# Minibinder variants against a Kochitakasuvirus exoribonuclease-like protein

The target is the 3'-5' exoribonuclease Rv2179c-like domain-containing protein from Kochitakasuvirus.

Target sequence: MAKQIPTELSIDLETLGTSVESVILSVAMVTSTGEKFHIAIDPSEQIAAGRKVDASTIMWWLGPGAGEPARGAMTELMAKRKYGMEDAKLEIMSFLDGVLKKNPRVRVWGNSPSFDCEMLANFLGCKPWLFFNERDVRTARMVVGRTQASTGHDALADAEAQLTDAMRFIEVADKEARK

Starting binder: RMSKKAKLLDLAAFLHAFYGRHVDPDDVDPDDVDPDAVPDDFDIENIDPDDIDRLFRAGMKVVLRLRDRLRRQ

In silico complex, binder last:
Amino acid sequence: MAKQIPTELSIDLETLGTSVESVILSVAMVTSTGEKFHIAIDPSEQIAAGRKVDASTIMWWLGPGAGEPARGAMTELMAKRKYGMEDAKLEIMSFLDGVLKKNPRVRVWGNSPSFDCEMLANFLGCKPWLFFNERDVRTARMVVGRTQASTGHDALADAEAQLTDAMRFIEVADKEARK
Amino acid sequence: RMSKKAKLLDLAAFLHAFYGRHVDPDDVDPDDVDPDAVPDDFDIENIDPDDIDRLFRAGMKVVLRLRDRLRRQ
């Protein structure tokens, strides 16, 4: 019997900017078979290395856009597990290698991949997955709506909600194919 | 075996990722694109660059039709 093979991977980032070279505060990844990844990354090494910080993104974190639950979740994650830049790359690649060994053609969902996937690939220095397997959660959500995130701006909760919406979209698309 | 509609829905999710466009549902109006007229031999891994815009619009039209149908029921 085939083992549990992940077909979908959801990625969400929390950042200090919206450009490809922005500082990444946290990375969350969730697979369709239930594997989860969630780390915080120290911003200071990234800034020293030239990654960008946007004032508007800082103000979003400080204001009602993020809200206190998101700030609290970030503070707690940083206090618990904060990775240096190079260690973060190793942890992220180790998780991705595990997924890709099981399924080199896994679909990678982001909101949008032009943000999540491009920024993460820039941070890593490579794109480990196949670019034509990238999928935009926005498309799925146009059809099936948005699963409510569990709490504030927690990247893991958001990645799980994205995956739920993506999988509902796939199910609906499969049903449409049978008509 | 995947129907043309399912292929177009999948393709829409892929192409949405790559065009950097903000796609507002109200801005994607069905005009001259007929998804049923699109040949079903496209390959997401080898899309002709000259076909990208037409394929994306066809895919988005199917997305919006499905959304509207689901909202009615």

All structures and effects here are computed, not measured, and each outcome comes from comparing predicted interfaces.

## The two helices and their flanking loops

With S3T+K5R+F18Q+D26E in place, the binder is predicted to outperform the starting design. On helix 1, F18 lay against target F131 and E134, whereas Q18 hydrogen-bonds to E134, plausibly a better partner for a carboxylate. Binder A17 gains packing on target R135 and D136. T3 only grazes target A177, and R5 and E26 make no lasting contact. No single replacement can take the credit, and all four pass into the parent sequence.

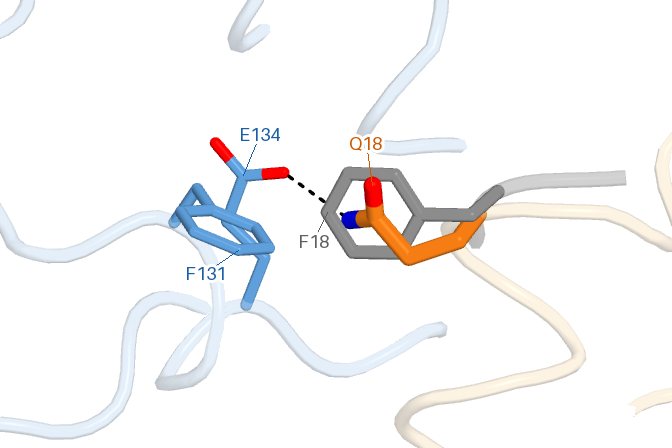
F18Q beside target F131 and E134, with the old side chain gray, the new one orange and target residues blue. Here and below, any dashes link polar atoms that lie close in one sampled model; the text follows the consensus of the predictions, so the two can differ.

In silico, V63A+L66I+R69E should raise affinity for the target. On helix 2, A63 largely withdraws from target T139, M142 and V143, while I66 leaves V143 and V172 but keeps E176. E69 trades a salt bridge with target E176 for a like-charge approach. These look like losses, but binder R5 now forms that bridge, despite nearing target K179, and A6 packs on E176. Helix 1 may be seating better. This variant becomes the parent sequence.

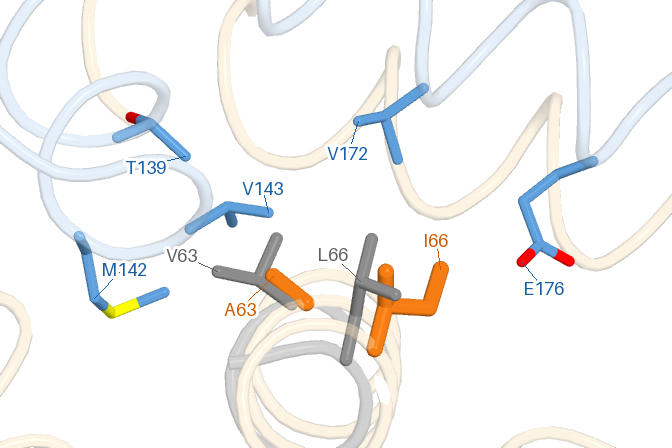
L66I and V63A with target T139, M142, V143, V172 and E176.

Engagement of the target by the L9F+R21M+L70M variant is predicted to fall sharply, and no reliable complex emerges. In the parent sequence, L9 rests on target F169 and A173, L70 on V172, and loop residue R21 hydrogen-bonds to T18 and R138. A ring at 9 may crowd the surface, though the three effects cannot be separated. The variant is dropped.

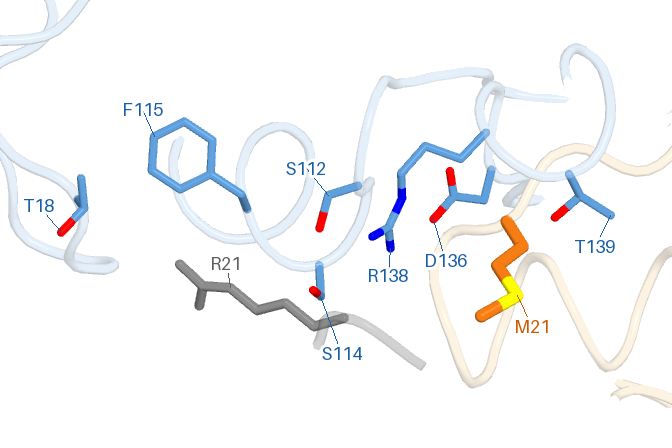
R21M, overlaid on the earlier pose, near target T18, S114, F115 and R138.

Our model estimates that R1Q leaves binding about the same. The binder's terminal R1 has no stable partner and Q1 merely brushes target A177, so this charge seems to matter little. The parent sequence keeps R1.

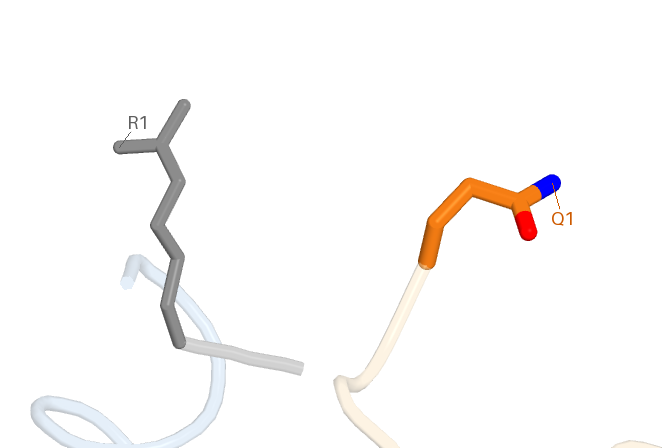
R1Q, with the old binder overlaid on the new pose and no target residue close enough to draw.

Put simply, D10Q+A13L+R67L is expected to make the binder stick far less tightly, with no dependable binding mode. Q10 lacks the charge that paired D10 with target R135, and L67 alters a contact with M142 and V143. Binder A13 nestles among target W109, R135, T139 and F169, with a backbone hydrogen bond to D136, so leucine may not fit there. None of the three is kept.

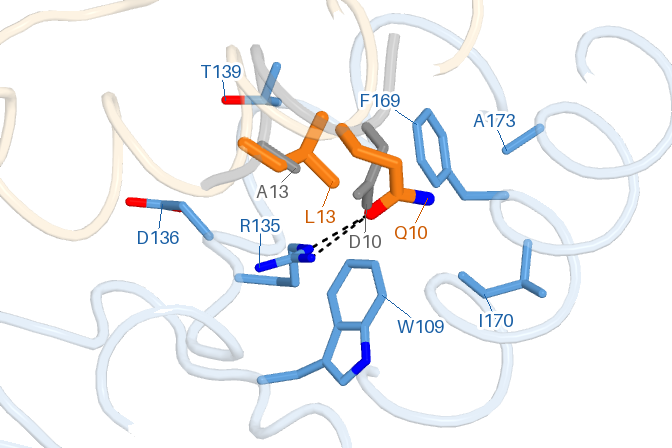
A13L and D10Q among target W109, R135, D136, T139 and F169.

With A63R in place, the binder is predicted to underperform the parent sequence by a wide margin, and the model cannot place it with confidence. A63 only skims target M142 and V143. A long, charged side chain probably finds neither room nor a partner on this hydrophobic patch. Alanine stays.

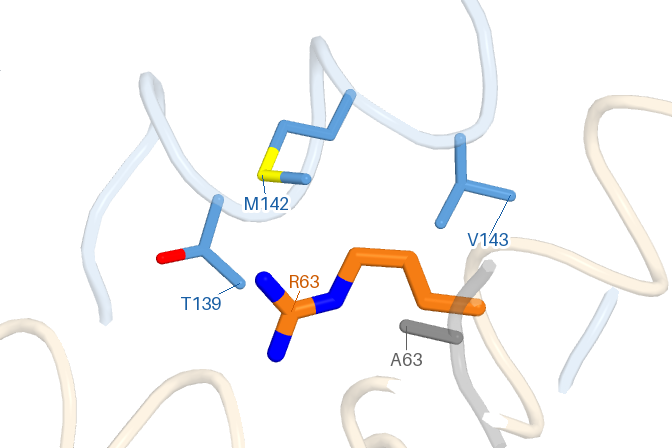
A63R next to target T139, M142 and V143.

## The loop after helix 1 and its neighbors

In silico, R21L should lower affinity substantially. Binder R21 hydrogen-bonds to the backbone of target T18 and, through its own backbone, to R138, whereas L21 hardly reaches R138. Binder G20 and V23 also lose their backbone bonds to R138, suggesting that leucine displaces the whole loop. R21 is retained.

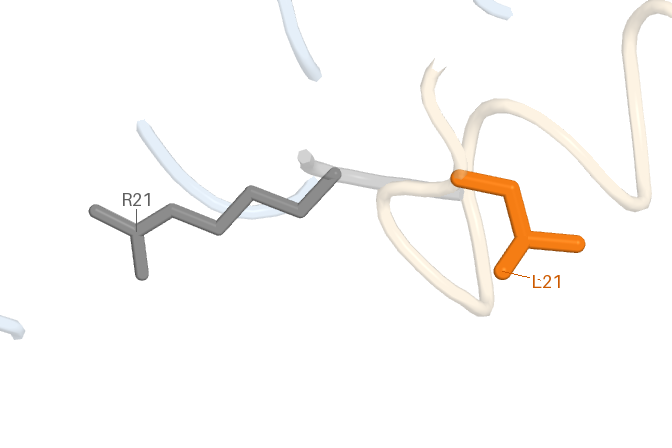
R21L, with the old binder overlaid on the new pose and no target residue close enough to draw.

Engagement by the R1N+A6R+R21Q+I66S variant is predicted to wane steeply. Q21 keeps the bond to target R138 and packs on S114, but loses T18. R6 shifts from target E176 and A177 to A173 and a salt bridge with D174. S66 gives up E176 and just grazes V143 and V172, while N1 stays free. Binder A13 also loses target F169, hinting that helix 1 is unseated despite the new bridge. The parent sequence stands.

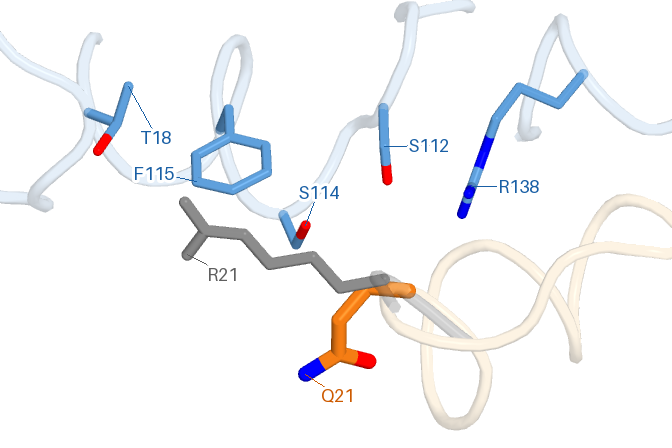
R21Q with target T18, S112, S114, F115 and R138.

Our model estimates that A63V+R65E+I66L diminishes binding. V63 and L66 recover their earlier packing on target T139, M142, V143 and V172, and position 65 has no lasting contact either way. Meanwhile binder A13 loses target F169, and R21 and V23 lose their backbone bonds to R138. Fuller packing by helix 2 may come at the expense of helix 1 and the loop. The variant is set aside.

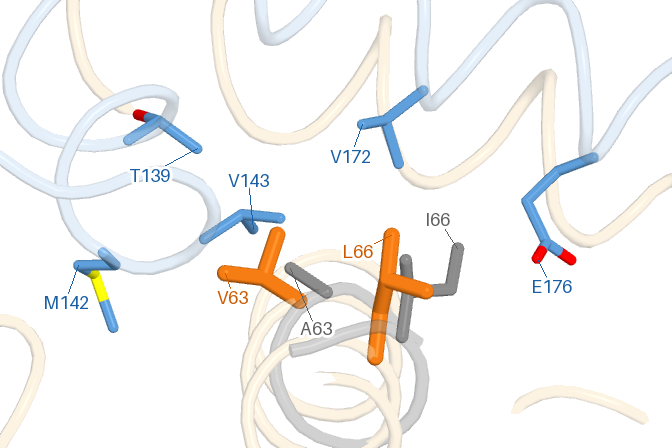
I66L and A63V against target T139, M142, V143, V172 and E176.

Put simply, P30T is expected to make the binder stick more tightly. Neither residue at this loop position holds a contact with the target, so contacts do not explain the gain. Releasing proline's backbone constraint might help indirectly. T30 joins the parent sequence.

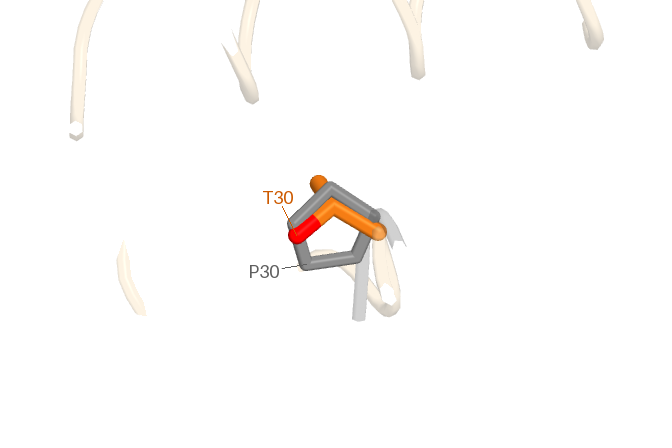
P30T, with no target residue close enough to draw.

With V23E in place, the binder is predicted to roughly match the parent sequence. Both residues bond to target R138 through their backbone, which probably explains why the side chain can turn from hydrophobic to acidic. V23 stays.

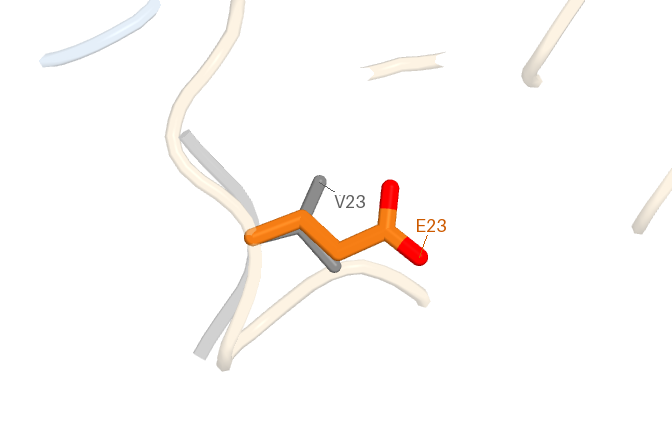
V23E, with no target residue close enough to draw.

## Loop and helix contacts across the binding face

In silico, L9I+E45R+M60Q+R67L should lower affinity drastically, and no credible arrangement is found. R45 puts a positive charge where E45 paired with target R105, and Q60 brings a polar group to the M142 contact. I9 and L67 reshape side chains that rested on target F169/A173 and M142/V143, respectively. Any of these could contribute, and none is adopted.

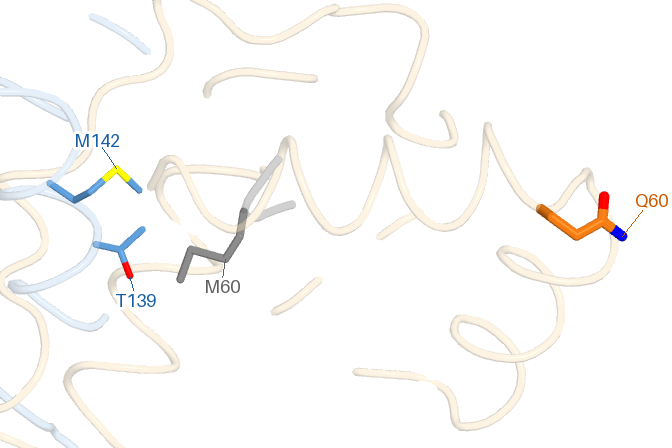
M60Q, overlaid on the earlier pose, beside target T139 and M142.

Engagement by the R21P+H22G+V23E variant is predicted to remain essentially unchanged. In the current parent sequence, R21 packs on target S114 and F115. P21 keeps S114, and both P21 and E23 preserve the backbone bonds to R138. Position 22 remains unengaged, and binder A17 loses target E134. Arginine thus seems dispensable here, perhaps because proline holds a loop shape that leucine does not. The parent sequence is kept.

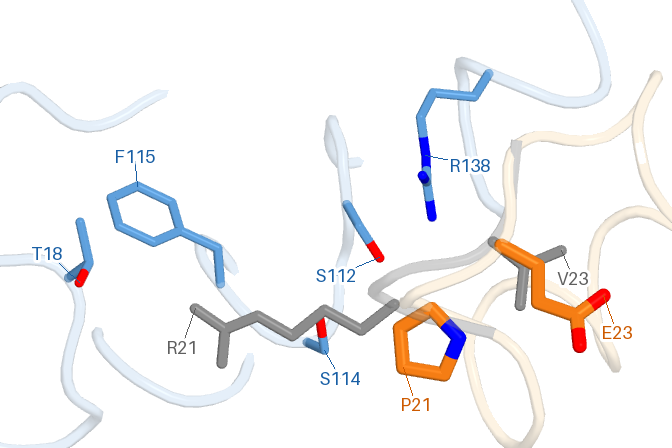
R21P and V23E with target T18, S112, S114, F115 and R138.

Our model estimates that R21P+V23E+I44P makes little difference to binding. P21 again packs on target S114, and the backbone bonds from 21 and 23 to R138 survive. P44 gives up the faint contact of I44 with target F132 and R135, apparently a peripheral one. These replacements are not carried forward.

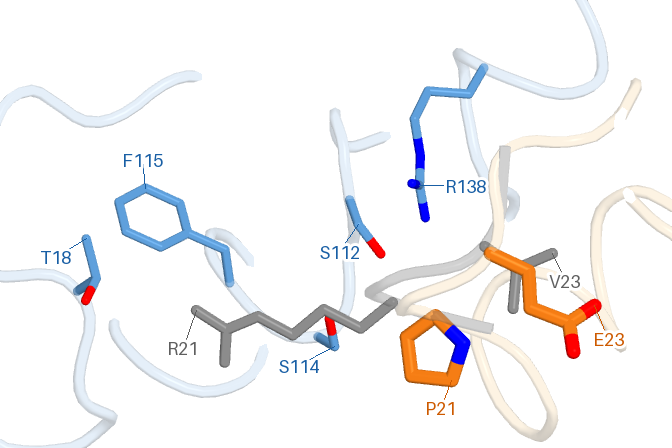
R21P and V23E near target S114, F115 and R138.

Put simply, A13Y+R21W+E45W+A63V is expected to make the binder stick much less tightly, and no trustworthy complex results. Y13 puts a ring in the tight site by target W109 and F169, W21 adds bulk to the loop at R138, and W45 cannot form the salt bridge to R105. V63 enlarges the side chain facing target M142 and V143. Crowding is plausible but cannot be pinned on one position. The variant is discarded.

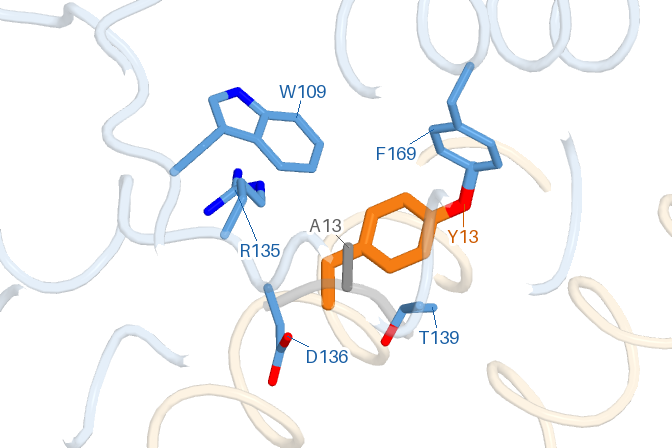
A13Y amid target W109, R135, D136, T139 and F169.

With R5K+D10K+R67E+L70F in place, the binder is predicted to fall far below the parent sequence, without a reliable docked structure. K10 would face target R135 with a like charge, while K5 keeps the charge that pairs with E176. E67 shortens and reverses the charge of a side chain lying on target M142 and V143, and F70 adds bulk at V172. Repulsion at 10 is a reasonable but unisolated suspect. The parent sequence stands.

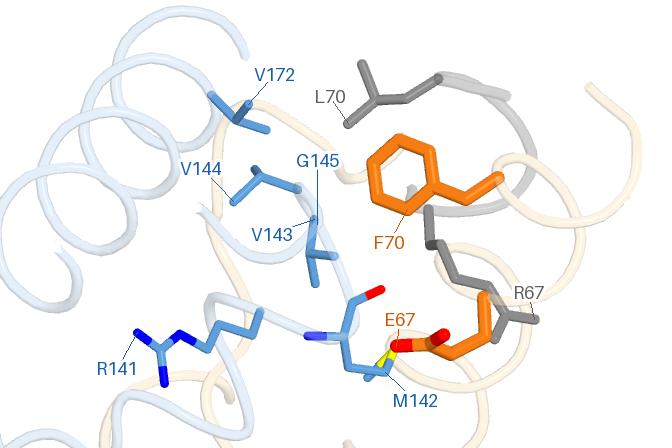
R67E and L70F, overlaid on the earlier pose, near target M142, V143 and V172.

## What this target favors

The best design carries S3T+K5R+F18Q+D26E+P30T+V63A+L66I+R69E. Its interface is modelled with confidence, and it is predicted to bind far better than the starting binder.

Final binder: RMTKRAKLLDLAAFLHAQYGRHVDPEDVDTDDVDPDAVPDDFDIENIDPDDIDRLFRAGMKVALRIRDELRRQ

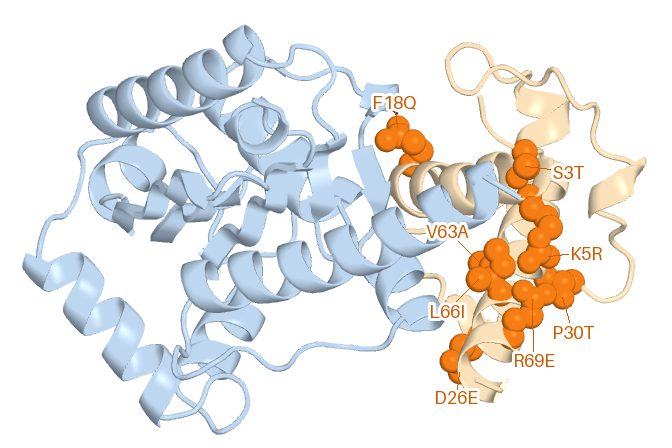
The final complex, target pale blue and binder pale orange, with side chains that differ from the start as orange spheres.

The predictions favor a closely seated helix 1. Small binder residues A13 and A17 lie along target R135 and D136, L9 covers F169 and A173, and F14 meets F131 and F132. H16 hydrogen-bonds to target R138 and T139, and polar Q18 to E134. Complementary charges pair binder R5, D10 and E45 with target E176, R135 and R105, respectively. Most of these preferences rest on modelled contacts and grouped replacements.

In the following loop, the predictions favor intact backbone bonds to target R138, with arginine or proline at 21 and valine or glutamate at 23. Farther along, threonine is preferred to proline at 30. Helix 2 covers target M142, V143 and V172 with M60, L64, R67 and L70, and fares best with small A63 alongside I66.

The clearest things to avoid are leucine at 21 and arginine at 63, each predicted to be very costly alone. Bulk at 13 and loss of the acids at 10 or 45 also look risky, though they appear only in combinations. Extra local contacts are not favored when they come with weaker seating of helix 1 or the loop.